Target, replication factor A protein 3 from Plasmodiidae: MDNMDEENNYNFHESNEVNYNEEFAQIKVGQLISEKYLADFINKDIFFIGEIMNIEGNVINVKSVNGNYVDCILKDNNFNTDSKYIGIKGIVSDDLKIIETRGIVLLQDINFEIVNDYINISMENKDSEVFIPSY

Starting antibody Fv: VH: EVQLVQSGAEVKKPGSSVKVSCKASGYTFTRYRYSWVRQAPGQGLEWMGEINADNGITYYAQKFQGRVTITADESTSTAYMELSSLRSEDTAVYYCARIFKTVFSGVDYWGQGTLVTVSS VL: NFMLTQPHSVSESPGKTVTISCTRSSGKIRAALLQWYQQRPGSAPTTVIYRAKYRPSGVPDRFSGSIDSSSNSASLTISGLKTEDEADYYCQSDDLSSYIRVFGGGTKLTVL

The predicted pose of the binder on its target:
């Protein structure tokens, strides 16, 4: 886990052409969603924002922007934070947990209503052929 | 031990209201959602609505919108379902049902059911 | 809104296998949102399959579930039927965009 994070930081700086293609791939990967869309994104990369309710080892219980709870599995087995809010870059598991794969973001002053409105608008456009992200 | 204990059977006249209680014990009440599901004699299960006990937000089946009110009382760990303007077709067993921890789960515990009979 | 359609009744002999279908009328059927409940006469329902294929503790492995995306349906399969399996079976799923839950019409299983 820790070695992977250092290698990822190092690798993020190595190639301009790869970085450019990865920037376009990042637009198509890591869709910001709320818990009500998790079933549509099983085994896909997503970004999830919520309020930290409980931390036990590498498992955190996170309250979504809709007030519902989701369990998240982090890479860091000794995770601890004073932050109220977290963003998790991960994959949705078959049992609708979020498995962190690409890091976390510690957040402050999140307006859940605004984040939720953004998510719902982006999901309304997800199925359009113009807006549909590739894989 | 997780338990959901509902109030006793009731006999009601058409046009009146009924309020069924569902008392939870053995766990932290506010961390769950509670559905109400009814079953008329010889019929299937019919979802009526649900409350998120953490924030009090409710959701209702369109069929019952305007007649059903679902509430939760944290201080007594009790969920309530009130159905107004009762008709004979509202005769049913009414179940409370706890939704397993996450929003995507089905029911993990059912109350014993409350028979409500609506007759003239 | 959507409906979940089940056969009204099925019957089969002890020791045999039965399959109960559950077809979603609109929107994609999702394994993660699909449950099966068993209800014996006079009792509250109990969960026999959740997330389309998983068994709660205490449910025999002769109960299994699957999804068929091409027909937009789920199936509950009970092998090695026993007389104690005689019950009503309900599928249930969700529309999370509106947070409504939908039960299938139920299937009465008779074990002859």
């Amino acid at each position: 886990m820790d070695n992977m994070d250092e290698e990822n930081n190092y690798n993020f700086h190595e190639s301009n052409e790869v970085n450019y293609n990865e920037e376009f791939a990042q637009i198509k990967v890591g869709q910001l969603i709320s818990e009500k869309y998790l079933a549509d994104f099983i085994n896909k990369d997503i970004f999830f924002i919520g309020e930290i309710m409980n931390i036990e080892g590498n498992v955190i219980n996170v309250k979504s922007v809709n007030g519902n709870y989701v369990d998240c599995i982090l890479k860091d087995n000794n995770f601890n934070t004073d932050s109220k809010y977290i963003g998790i870059k991960g994959i949705v598991s078959d049992d609708l947990k979020i498995i962190e794969t690409r890091g976390i973001v510690l957040l402050q002053d999140i307006n859940f209503e605004i984040v939720n409105d953004y998510i719902n608008i982006s999901m309304e456009n997800k199925d359009s052929e113009v807006f549909i992200p590739s894989y | 031990e997780v338990q959901l204990v509902q109030s006793g059977a009731e006999v009601k006249k058409p046009g009146s209201s009924v309020k069924v209680s569902c008392k939870a014990s053995g766990y932290t009440f506010t961390r769950y959602r509670y559905s109400w599901v009814r079953q008329a004699p010889g019929q299937g299960l019919e979802w009526m609505g649900e409350i998120n006990a953490d924030n009090g937000i409710t959701y209702y089946a369109q069929k019952f919108q305007g007649r059903v009110t679902i509430t939760a009382d944290e201080s007594t760990s009790t969920a309530y379902m009130e159905l107004s303007s009762l008709r004979s077709e509202d005769t049913a067993v009414y179940y409370c049902a706890r939704i397993f921890k996450t929003v995507f789960s089905g029911v993990d515990y059912w109350g014993q059911g409350t028979l409500v009979t609506v007759s003239s | 809104n959507f409906m979940l359609t089940q056969p009204h009744s099925v019957s089969e002999s002890p020791g045999k296998t039965v399959t109960i279908s559950c077809t979603r009328s609109s929107g994609k059927i999702r394994a993660a949102l699909l449950q099966w409940y068993q209800q014996r006469p006079g009792s509250a329902p109990t969960t026999v399959i959740y997330r389309a294929k998983y068994r709660p503790s205490g449910v025999p492995d002769r109960f299994s579930g699957s999804i068929d995306s091409s027909s937009n349906s789920a199936s509950l399969t009970i092998s090695g039927l026993k007389t104690e399996d005689e019950a009503d079976y309900y599928c249930q799923s969700d529309d999370l965009s509106s947070y409504i839950r939908v039960f299938g019409g139920g299937t009465k299983l008779t074990v002859l």

The site comprised a helical stretch of the target (E35, K36, L38 and A39) with D40 beside it, a strand-and-loop segment from N61 to V70, and a patch formed by D94, D95 and L96. In the starting design, the heavy chain faced the strand segment and reached toward the helix through CDR-H3, while the light chain mainly met the helix and the patch. Residues are numbered sequentially along each chain, not by an antibody scheme.

All structures and effects on binding described here came from computation rather than measurement. Each mutant was made from the best design so far and compared with it.

## Light-chain R30G

Light-chain R30, in CDR-L1, lay against target D40 and formed a salt bridge with it. Glycine was predicted to be strongly deleterious. The mutant could not be placed reliably on the target. Removing the side chain probably left surface uncovered and may have loosened the loop.

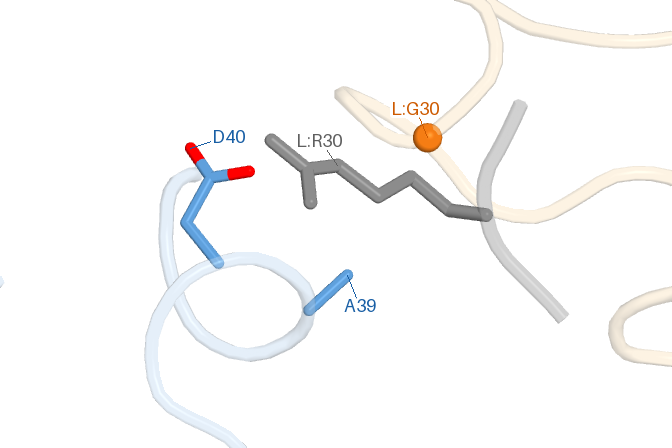
Light-chain R30G near target A39 and D40, with the old side chain in gray, the new residue in orange and target residues in blue. These views use one predicted model apiece and draw its polar contacts as dashes; the discussion ignores those that don't recur across predictions.

## Light-chain Y99Q

In CDR-L3, light-chain Y99 hydrogen-bonded to target E35 and N66 and rested against K36. The predicted effect of glutamine was large and negative, and the binding mode became uncertain. Glutamine can form hydrogen bonds, but it likely lacked the reach and flat packing surface of tyrosine.

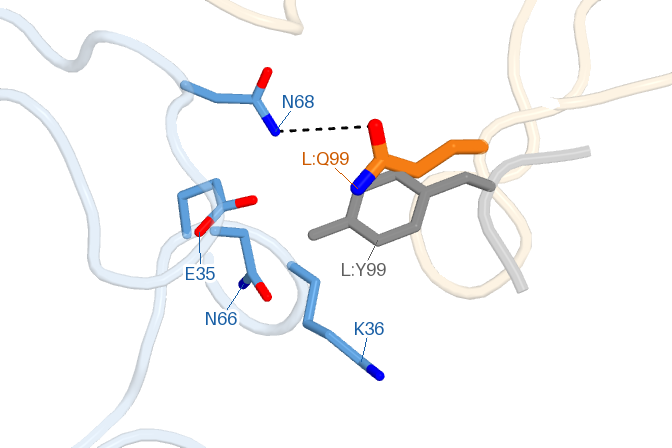
Light-chain Y99Q with target E35, K36, N66 and N68.

## Light-chain A32V

The methyl group of light-chain A32, in CDR-L1, touched target L96. Valine was computed to be unfavorable. No dependable model of the complex emerged, although a branched side chain may have been too wide for the space.

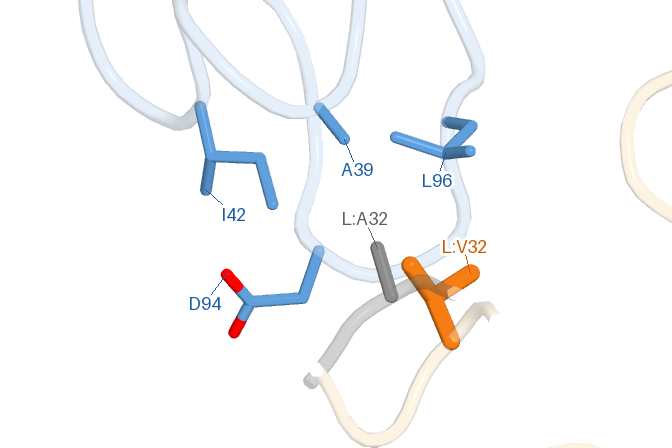
Light-chain A32V with target A39, I42, D94 and L96.

## Light-chain Y99D

Aspartate replaced light-chain Y99, which linked target E35, K36 and N66. The substitution was predicted to be highly deleterious and left the contacts unresolved. It removed the aromatic ring and presumably brought a negative charge near target E35.

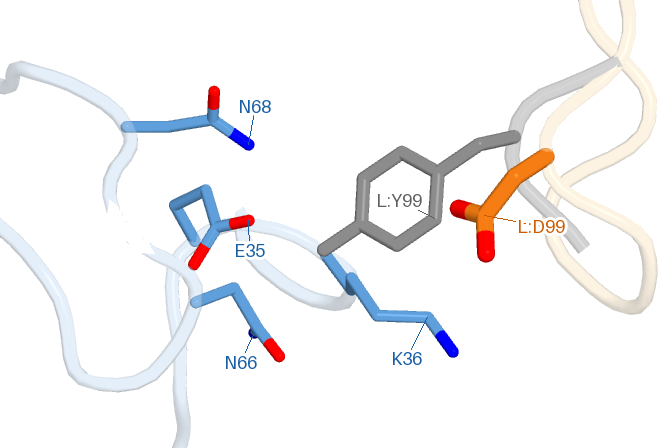
Light-chain Y99D with target E35, K36, N66 and N68.

## Light-chain Y54N

Light-chain Y54, in CDR-L2, only grazed target D94. Asparagine was predicted to be neutral and was not retained. It made no consistent target contact, and elsewhere light-chain L96 lost its packing against target K36. The tyrosine appeared to contribute little from the rim of the site.

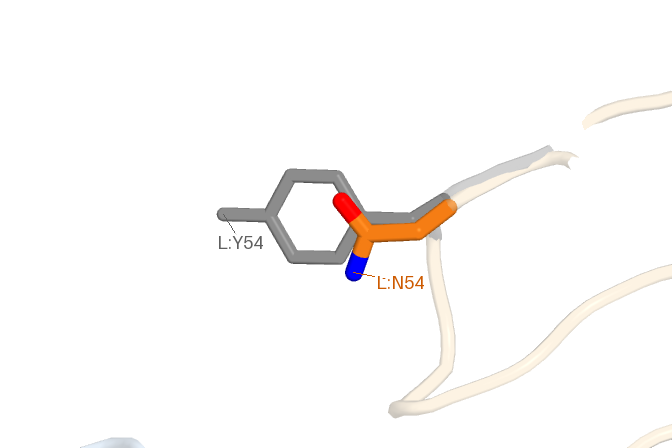
Light-chain Y54N, with the earlier binder superimposed on the new pose and no target residue close enough to draw.

## Heavy-chain N55Y

In CDR-H2, heavy-chain N55 made marginal contact with target N66 and G67. Tyrosine left predicted binding about the same and was not carried forward. The ring packed against target K63, N66 and G67, but covering this polar surface may have cost as much in displaced water as it gained.

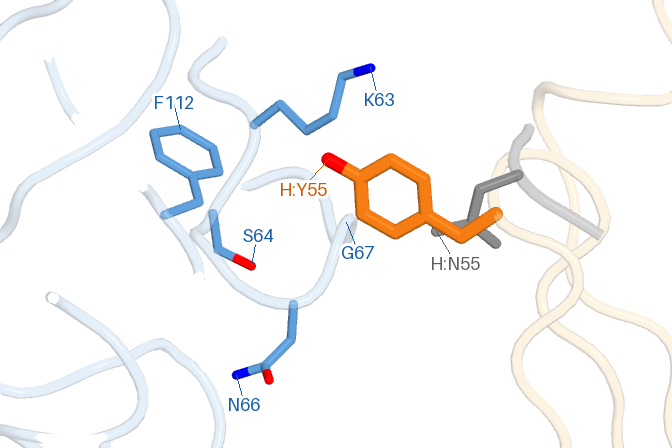
Heavy-chain N55Y with target K63, S64, N66, G67 and F112.

## Heavy-chain V103K

Heavy-chain V103, in CDR-H3, sat against target E35 and N68. The predicted effect of lysine was negative. The complex was too uncertain to show whether a salt bridge to E35 formed. A long, charged side chain may have fitted poorly where a compact one had been.

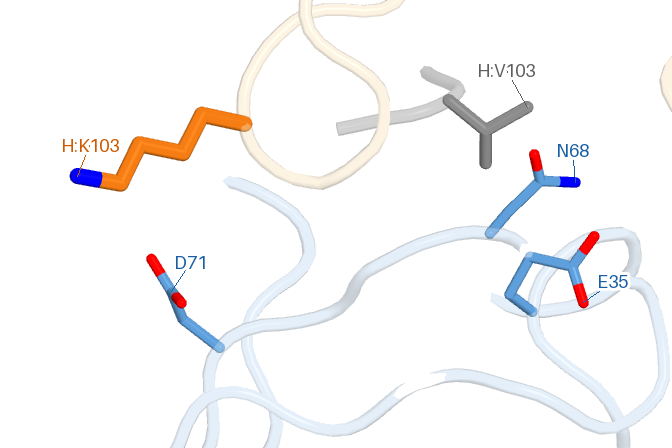
Heavy-chain V103K superimposed on the earlier design's pose, with target E35, N68 and D71.

## Heavy-chain V103T

This mutant put threonine where heavy-chain V103 met target E35 and N68. It was computed to be neutral, and valine stayed. Threonine gave up that packing and only brushed target Y69. Together with the lysine result, this suggested that a small, branched shape mattered more here than strict hydrophobicity.

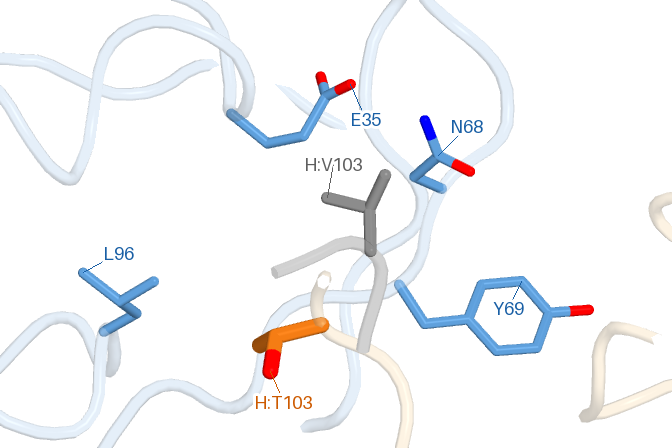
Heavy-chain V103T with target E35, N68, Y69 and L96.

## Light-chain R30D

Aspartate reversed the charge of light-chain R30, the salt-bridge partner of target D40. The substitution was computed to be very unfavorable, with no well-defined bound arrangement. Like glycine, aspartate offered little packing surface, and it was probably also repelled by D40.

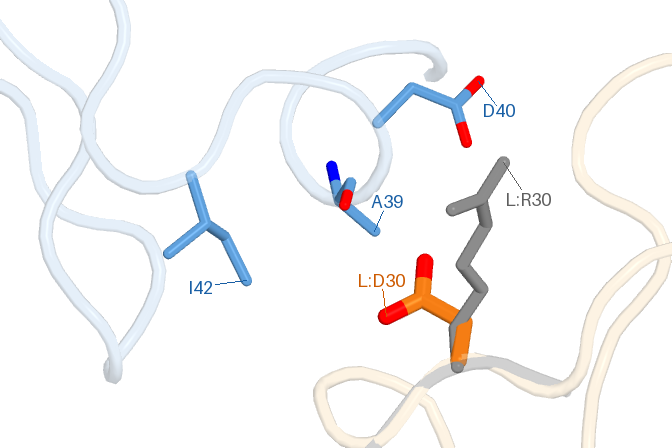
Light-chain R30D overlaid on the earlier design's pose, with target A39, D40 and I42.

## Light-chain A32M

Methionine took the place of light-chain A32, next to target L96. The predicted effect was strongly negative, and no contacts could be assigned with confidence. The penalty exceeded that for valine, consistent with a tight space that even a flexible side chain could not enter.

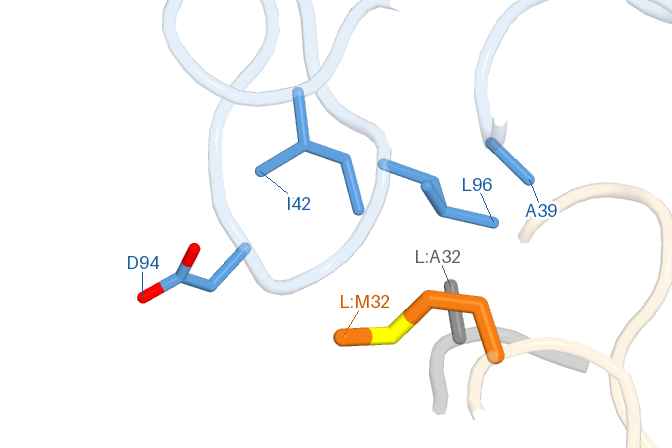
Light-chain A32M with target A39, I42, D94 and L96.

## Heavy-chain F104T

The ring of heavy-chain F104, in CDR-H3, contacted target E35, L38 and L96. Threonine was predicted to be strongly beneficial, and this mutant became the best design so far.

T104 touched only target L96. However, light-chain S97 gained a backbone-to-backbone hydrogen bond with target K36, and light-chain Y99 gained packing against target E35. The phenylalanine, despite its own contacts, may have kept CDR-L3 from settling onto the helix.

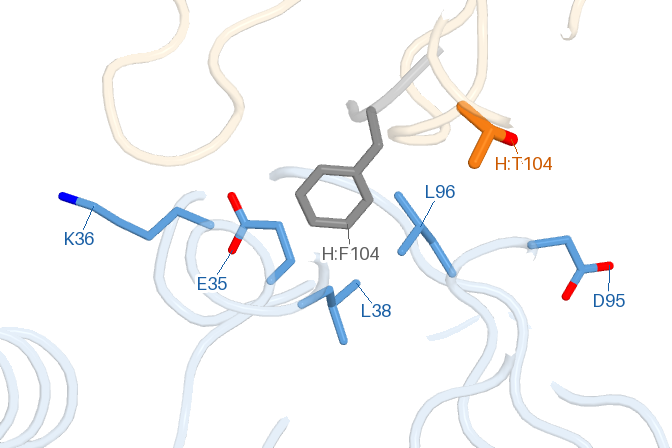
Heavy-chain F104T with target E35, K36, L38, D95 and L96.

## Heavy-chain K101Y

With F104T in place, heavy-chain K101 in CDR-H3 lay against target Y69 and hydrogen-bonded to it. Tyrosine was computed to be unfavorable.

The new ring kept the packing but lost the hydrogen bond. Heavy-chain N52 gained a hydrogen bond to target N68, and heavy-chain N55 gained one to the backbone of target N66. Light-chain Y99 switched its hydrogen bond from target N66 to N68 and stopped packing against E35. The rigid ring may have shifted the interface at the expense of Y99.

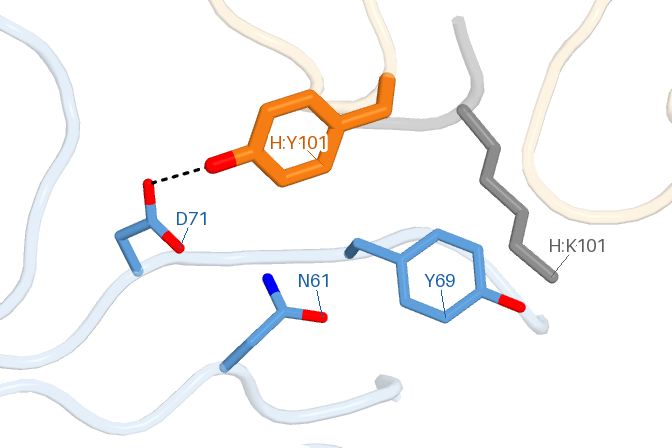
Heavy-chain K101Y with target N61, Y69 and D71.

## Light-chain L96W

Light-chain L96, in CDR-L3, rested on target K36. Tryptophan was predicted to be markedly deleterious, and the mutant had no trustworthy placement on the target. The indole was probably too bulky to sit beside the helix.

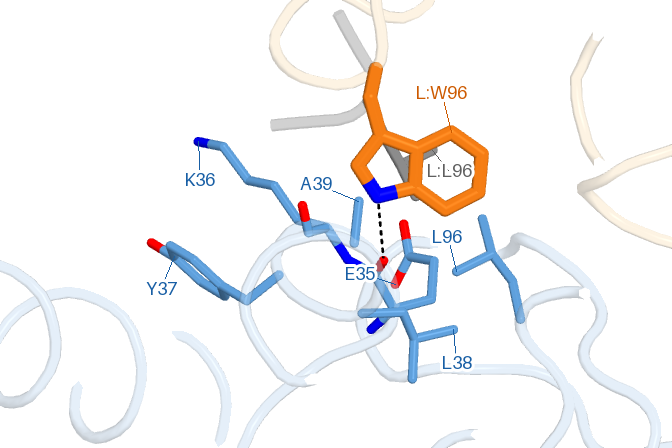
Light-chain L96W with target E35, K36, Y37, L38, A39 and L96.

## Heavy-chain T104M

Heavy-chain T104, in contact with target L96, was changed to methionine. The predicted effect was negative, so threonine remained. Methionine found no stable partner, and both contacts that had arrived with threonine disappeared: the light-chain S97 hydrogen bond to target K36 and the packing of light-chain Y99 against target E35. This supported the idea that bulk here hindered CDR-L3.

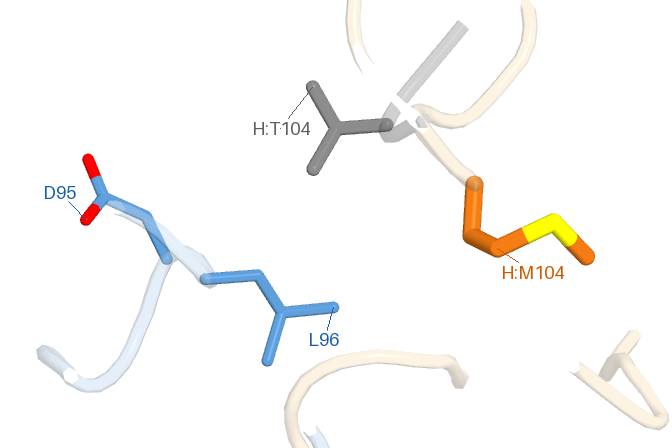
Heavy-chain T104M with target D95 and L96.

## Light-chain R30I

In the best design so far, light-chain R30 no longer paired with target D40, but hydrogen-bonded to the backbone of target A39 and leaned on I42. Isoleucine was computed to be favorable and was carried forward with heavy-chain F104T.

I30 packed against target A39 and I42, while heavy-chain N52 lost its hydrogen bond to the backbone of target G67. The position seemed to need nonpolar surface more than positive charge. Isoleucine and the aliphatic part of arginine could supply it, unlike glycine or aspartate, though those two were tried before F104T.

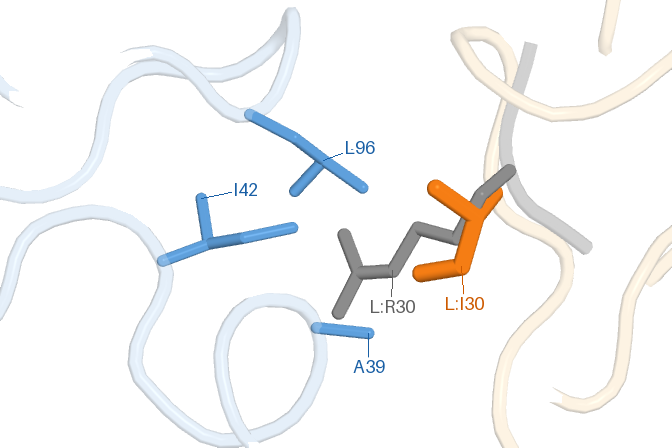
Light-chain R30I with target A39, I42 and L96.

## Heavy-chain K101L

By this stage, heavy-chain K101 touched target Y69 without hydrogen-bonding to it. Leucine was predicted to be beneficial and was kept.

L101 packed against Y69 and formed a backbone-to-backbone hydrogen bond with it. Heavy-chain F100 also came to rest on Y69, although heavy-chain D54 lost its hydrogen bond to that residue. Hydrogen bonds returned between heavy-chain R33 and target N68, and between heavy-chain N52 and the target G67 backbone. Uncharged and smaller than tyrosine, leucine likely let CDR-H3 lie closer along the strand.

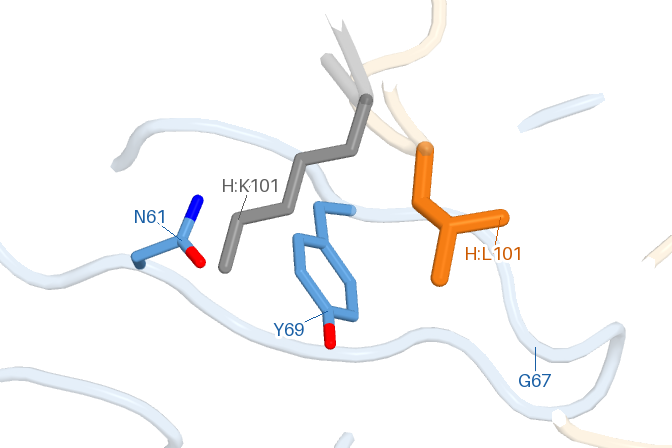
Heavy-chain K101L with target N61, G67 and Y69.

## The resulting design

The best design overall combined heavy-chain K101L/F104T with light-chain R30I. Its binding was computed to be far more favorable than that of the start, and its interface was modelled with confidence.

Final sequence: VH: EVQLVQSGAEVKKPGSSVKVSCKASGYTFTRYRYSWVRQAPGQGLEWMGEINADNGITYYAQKFQGRVTITADESTSTAYMELSSLRSEDTAVYYCARIFLTVTSGVDYWGQGTLVTVSS VL: NFMLTQPHSVSESPGKTVTISCTRSSGKIIAALLQWYQQRPGSAPTTVIYRAKYRPSGVPDRFSGSIDSSSNSASLTISGLKTEDEADYYCQSDDLSSYIRVFGGGTKLTVL

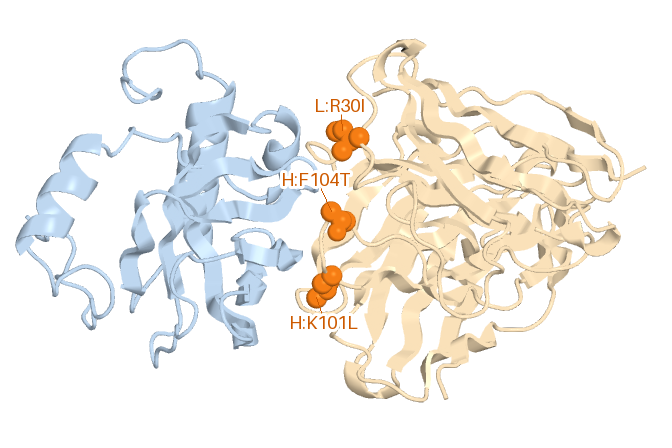
The whole final complex, with the target in pale blue, the binder in pale orange and the side chains that differ from the start as orange spheres.

## What the target wants from a binder

At the helix, the predictions favored tyrosine at light-chain 99, where it hydrogen-bonded to target E35 and N66 and packed against both, as well as K36. Target K36 was also held by light-chain L96 and the backbone of light-chain S97. Shorter polar residues at light-chain 99 and tryptophan at light-chain 96 were strongly disfavored.

Around target A39 and L96, the predictions favored close packing by modest side chains: isoleucine at light-chain 30, alanine at light-chain 32 and threonine at heavy-chain 104, alongside the unvaried light-chain L33.

Along the strand, they favored leucine at heavy-chain 101 and a compact valine or threonine at heavy-chain 103. In the final model, both positions paired with the backbone of target Y69. Heavy-chain F100 added packing against Y69, and heavy-chain R33, N52 and D54 made polar contacts with target N68, G67 and K63, respectively, although none of these four was varied.

Overall, the predictions favored side chains that let neighboring loops settle against the target, even at the cost of some contacts of their own. They argued against glycine or aspartate at light-chain 30, lysine at heavy-chain 103, tyrosine at heavy-chain 101, and added bulk at light-chain 32 or heavy-chain 104.